Designing a minibinder against a Leishmaniinae 5'-nucleotidase

A loop tyrosine marks one edge of this site on a 5'-nucleotidase from Leishmaniinae. Beside it, helices present a hydrophobic patch of isoleucine, leucine and proline, rimmed by charged residues. Every structure and outcome here is computed, and none comes from a binding experiment.

Target sequence: MLPASLSPIPHASGFAVAHTRTPIMGSLFLLIDIDNTLYEYSETGFHHEMHDRIFAFAQQKVGLTAEQAECLSRKYWLNYGLSLYGYVKEYNVDAKEYSDFVHQCSYDKLHYNKPLIDMLLIMQYAPEAARGHDGPRSTNIDHLYYFTNANHSHARNVLDAQGLRPIFTRPRPVGLPVKENHPASEQAGAEDQVEWLGFSYEDQWQLTHPEIANKPMRQAYEAIYKAIEDQVAEDAALVATTTTAGSGSAFASSSASRNSDIAEEVKNKRARLRPENFVMVDDSLMNIDAPLELGWSAVWYAHDTQELPTDVKDNASAPLYAAAVASGRLQVIRNILELRAAVERIREVNSRSASS

Starting design, 81 residues: KRKENDKLFVENNLELMKELLEEYKEDGQDDPEEAKGYYDFFKEIYDFLKKLYPDFMSDDIKDEMEDMIDFLEEQYEELKK

Computed backbone of the complex, before any changes:
């Protein structure tokens, strides 16, 4: 059991939504891969740049031959989902040094992505009733997080280059002091006013410490689930406190009773969050297995001519994918702009399950 | 580059709000809950942009957004009756 000090970093919650709207039942929590998902490798060539730098680091800093570097980097990626994991474990590589070297990408090839931004804004905020006139409106509020085995810097550079920063940040929660009396901190600007919503490899390793894990390892998903669950409860408590403060000021009266009511409301909202409220969005099927086994939903971004292996006899995951497709828990998209429709199909599946 | 993307994001939201307001006017005229939904959405965007992107929230942009928000509030109050 993790101590409270390992609760999710505030940037990992849907607090931006809680600041502008209260998290509500039926909301979905989307964990969205960055590389080859929020952009395509064909646009940037980043897979070549990063591959070459991994190769160079292994030769120059670890001292491997070219053949060893190729073999081990692929082996570690296949076994751990992240080549860095293998290099840390077997060669005591400094993770920051490796990651800083590998992610020296040119982000100039990425551009402001209005269609993607518009879709993600609509998913977070738009009234559904505006599209249909059949009765009482409902608001679908989806909480978005990036989820990557890249480091923080790469993730944020990709998001900034595409204009997605506002989608994956929120106002910093009350209570964290800024270094106000230092001239440099006063000039730091808006960076001290926001928190990022997402999970890099650093976040995943911190949440799973001391036995570090990152996707596709099950432990990473379990830790993220707990982290988001805790933040939903914390955000709900902030909303309840604001409402109570505005209505109550009776001296020495019922303060303990009022605090007890707030704690119960927070507990009730947290108790309602279920695995089916989580959606893993990724281009790699290796990252889809564990979420489906945990009862999450998933959206696979299939590139090129890839097909979901639902009936491949030598694929141990084929029955899992077949069942998930049949139930609607696994959706397949060919363009990231199909994401909203896929998420709505998942929401519909959740609605049918609740009514049974 | 980042400053330019921030400017584009604010302008993008103004354009999106205008497009959504036109959809409301075409389709939403008889349901106060739709007016409230659009109001809540526009208000949240506006408050978010004012807090985090104040350098790009010119007086003209603020006036346009506030006019749309005020219109939706009036729609809600009228239709609620």

The binder's first helix lays L8 against the target's Y112, F9 against I117, L121 and P166, and L16 against L121. Its second helix puts F41 on the target's Y125, A126 and P127, and L52 on P171 and V194. All edits are in the binder.

The first variant makes N13H and D27E in the first helix, where N13 grazes the target's L121 and D27 has no lasting contact. It is expected to be a weaker binder than the start. No reliable placement emerges, and such sparse contacts don't explain the loss.

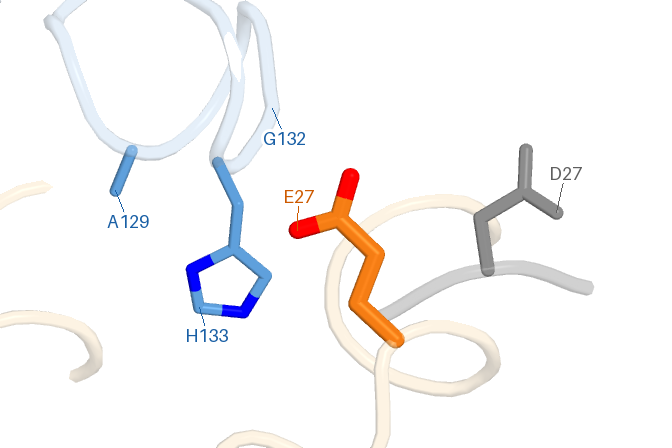
D27E near target A129, G132 and H133, with the old side chain gray, the new one orange and target residues blue. Dashes in these pictures mark polar contacts in a single prediction; the discussion ignores those that don't recur across predictions.

Next come F9I and L16F, at two positions that share the target's L121, with F9 also covering I117 and P166. Predicted binding is far weaker, and the binder's position becomes uncertain. Isoleucine may underfill the patch, or phenylalanine may crowd position 16.

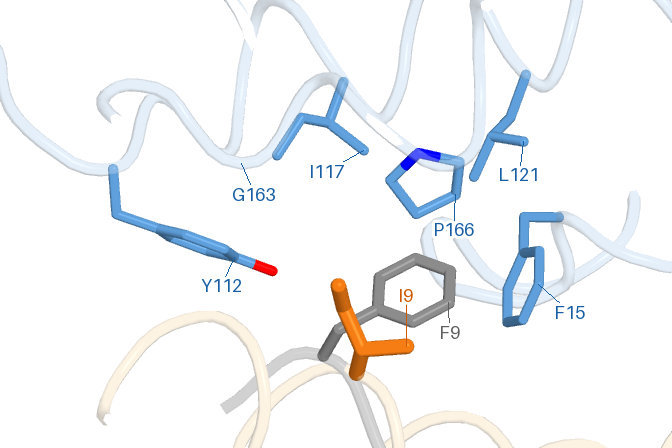
F9I among target F15, Y112, I117, L121, G163 and P166.

K36L and K51E remove two lysines from the second helix: K36 has no regular partner, and K51 brushes the target's P171. This variant scores above the start, and both edits carry forward. Neither new residue gains a contact, but the binder shifts, bringing E44 onto target Y125 and trading N12's hydrogen bond to target D118 for one to Y112. Shedding positive charge may help indirectly.

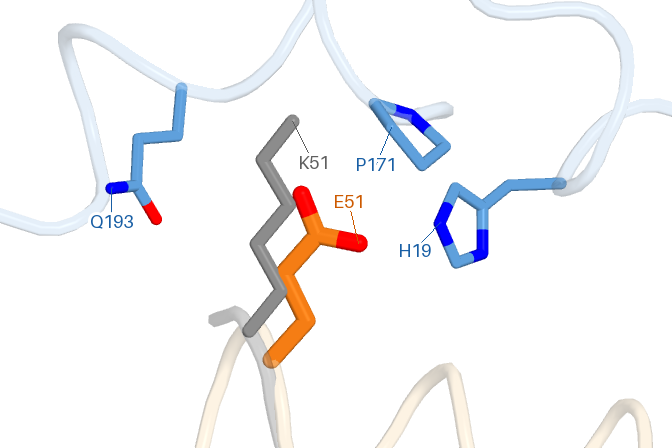
K51E beside target H19, P171 and Q193.

On that background, L20E, E44D and E51P alter residues that rest on the target's P127, rest on Y125 and skim P171, respectively. Together they are predicted to impair binding severely, leaving no dependable complex. Proline probably disturbs the helix, though charging a hydrophobic contact or shortening residue 44 could contribute.

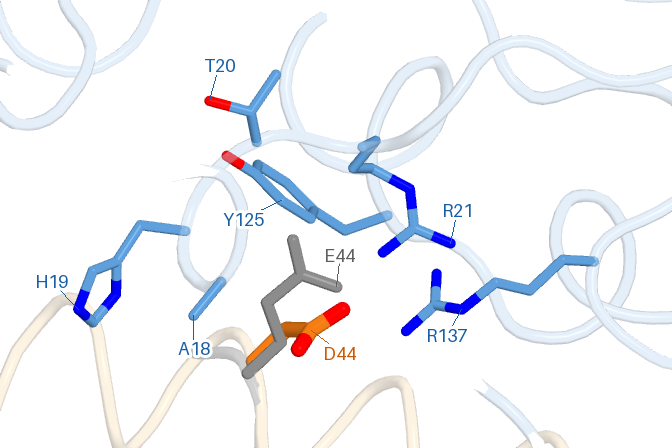
E44D, overlaid on the earlier design's pose, with target A18, H19, R21, Y125 and R137.

F41M alone replaces the ring lying against the target's Y125, A126 and P127. It is expected to enhance affinity, and it is kept. Methionine touches the same residues, while the binder moves so that N12 regains target D118 and E15 forms a salt bridge with target K114, although F48 leaves target P166. A flexible side chain may let the first helix settle better.

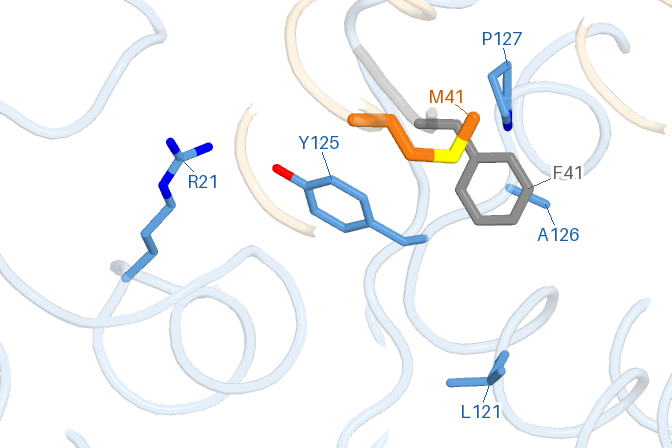
F41M against target Y125, A126 and P127.

R2K and L8I change the start of the first helix, where R2 lies against the target's like-charged R165 and L8 against Y112. The variant scores far below the best design so far and cannot be placed with confidence. Both edits look conservative, but isoleucine branches close to the backbone, which may suit neither the helix nor the tyrosine.

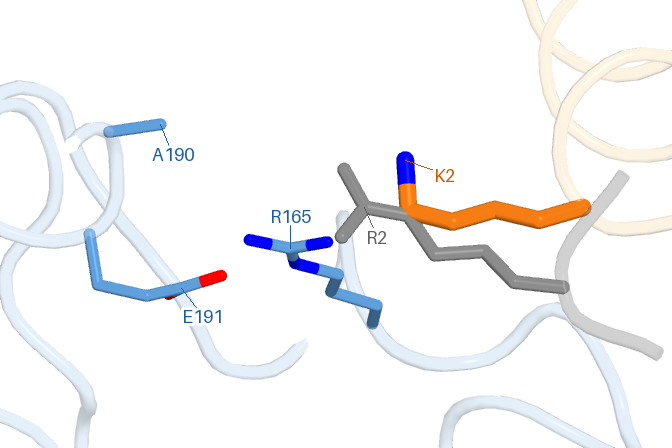
R2K near target R165, A190 and E191.

E51Q neutralizes a second-helix residue that now has no consistent contact. Predicted binding is essentially unchanged, so E51 stays. The glutamine only brushes the target's E180, suggesting that the negative charge here matters little.

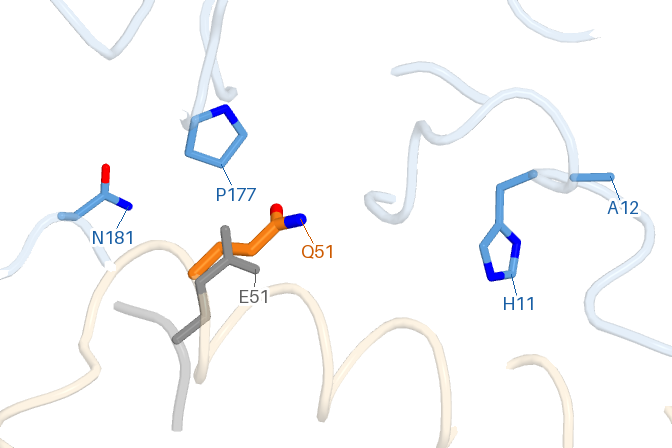
E51Q with target H11, A12, P177 and N181.

L8F and E44F put rings in place of the leucine on target Y112 and a glutamate now salt-bridged to target R21. The result is expected to be a much weaker binder. F8 lies on Y112 and makes a backbone hydrogen bond with it, and F44 meets the target's A18 and Y125. However, the salt bridge goes, as does the bond from the binder's N12 to Y112, so the added bulk may cost more in polar contacts than it returns.

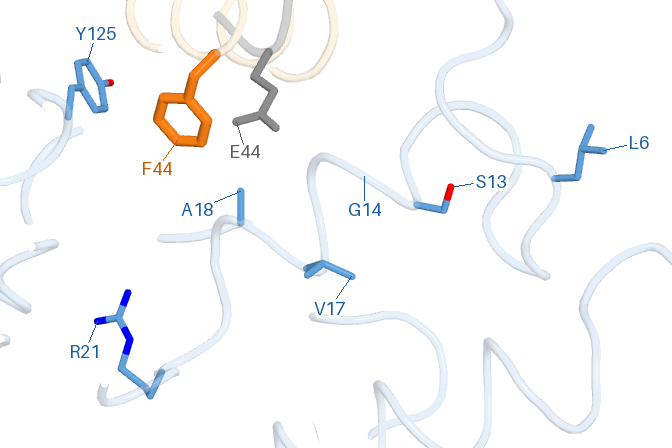
E44F among target G14, V17, A18, R21 and Y125.

Y39R changes a second-helix tyrosine that has no persistent contact with the target. It scores about level with the best design so far and is set aside. The arginine finds no partner either, and new contacts elsewhere, from the binder's R2 to target E191 and L16 to target Y125, bring no net gain.

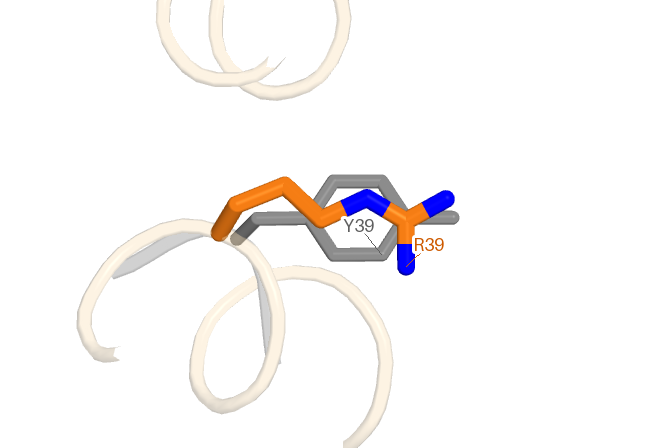
Y39R, with no target residue near enough to draw.

Another variant combines R2K, D6L and E44G. R2 leans on the target's R165, D6 has no steady partner, and E44 pairs with target R21. The combination is predicted to improve binding, and all three edits are kept. L6 now rests on target P166, as does F48 again, while K2 stays by R165, touches target D160 and forms a salt bridge with E191. G44 gives up the pairing with R21. Better hydrophobic cover of P166 is a plausible cause, though no edit is isolated. Since lysine is tolerated here, L8I looks the likelier source of the earlier loss.

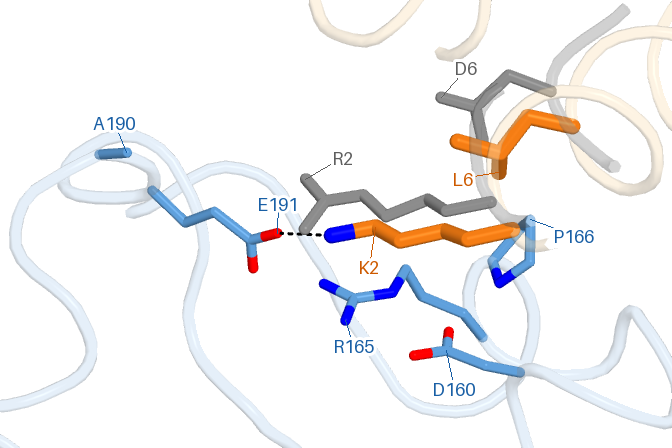
R2K and D6L with target D160, R165, P166 and E191.

L8R and N13S follow, replacing the leucine on target Y112 and the asparagine at the edge of target L121. Predicted binding is stronger, and this becomes the best design so far. R8 lies along Y112 with a backbone hydrogen bond, while S13 still only grazes L121. The binder's F9 gains target I167, L16 gains I122, and N12 bonds to D118 again. F8 made the same contacts as R8, so the benefit may lie in how the whole helix seats.

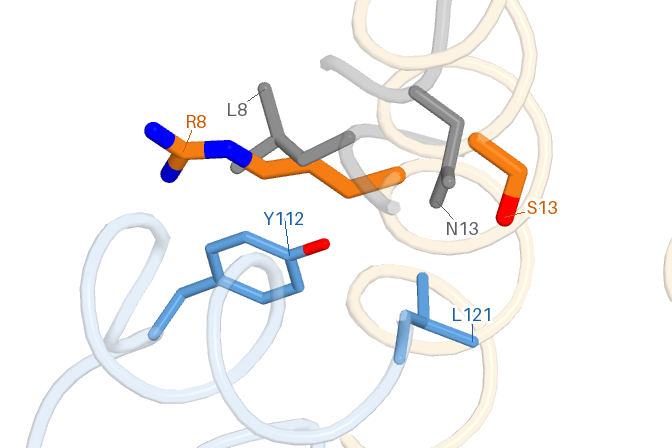
L8R and N13S beside target Y112 and L121.

L16A and E33F alter the leucine spanning the target's D118, L121 and I122 and a second-helix glutamate lying against target R137. They are expected to reduce affinity sharply. A16 scarcely reaches D118, F33 moves to target P136, and the binder's R8, F9 and N12 each lose an interaction. Truncating the leucine probably unseats the first helix, though E33F may share the blame.

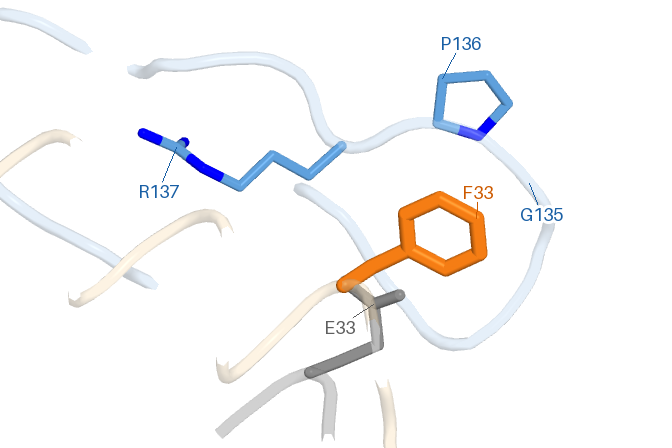
E33F near target G135, P136 and R137.

K2M and E15H replace the lysine against the target's D160 and R165 and a glutamate that now just brushes target K114. Predicted affinity hardly moves, and neither is adopted. M2 keeps the packing without the like charge, and H15 hydrogen-bonds to K114. These contacts look favorable and don't explain the flat result.

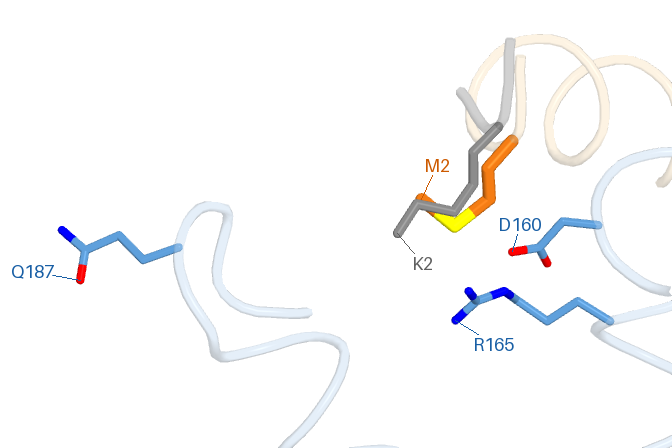
K2M with target D160, R165 and Q187.

F9S and D40E change the ring covering the target's I117, L121, P166 and I167, and a second-helix aspartate skimming target G14, A18 and R137. This variant scores below the best design so far. S9 hydrogen-bonds to target Y112, the binder's R8 and N12 lose their bonds to it, and E40 only grazes target R258. Uncovering the hydrophobic patch is the likely cost.

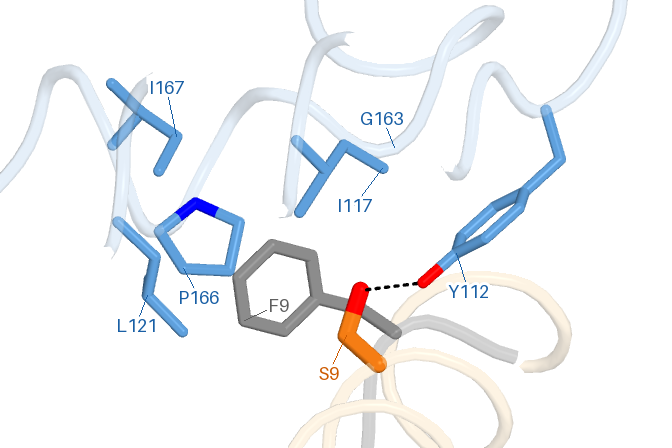
F9S among target Y112, I117, L121, P166 and I167.

The best design overall carries R2K, D6L, L8R, N13S, K36L, F41M, E44G and K51E. It is expected to be a much stronger binder than the start, and its interface is modelled with confidence.

Final sequence: KKKENLKRFVENSLELMKELLEEYKEDGQDDPEEALGYYDMFKGIYDFLKELYPDFMSDDIKDEMEDMIDFLEEQYEELKK

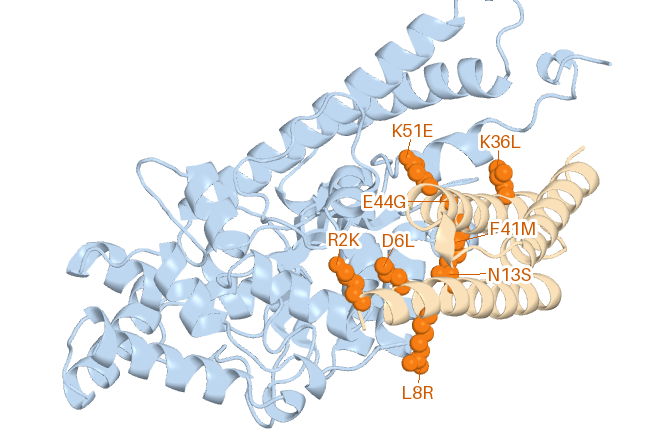
The final complex, with the target pale blue, the binder pale orange and side chains that differ from the start as orange spheres.

The predictions favor a first helix that covers the target's hydrophobic patch with phenylalanine at binder position 9 and leucines at 6 and 16. Around that core, the binder's R8 and N12 hold target Y112, N12 also reaches D118, and N5 bonds to the backbone of target D160 and A161. On the second helix, they favor methionine at 41 against target Y125 and P127, the only gain traced to a single edit, with the binder's hydrophobic I45, F48 and L52 continuing the contact toward target P171. Binder positions 2, 15 and 39 appear tolerant, and 51 accepts glutamate or glutamine. The changes to avoid, all inferred from combined edits, are smaller side chains at 9, alanine or phenylalanine at 16, isoleucine at 8, rings at 8 and 44 together, and proline in the second helix.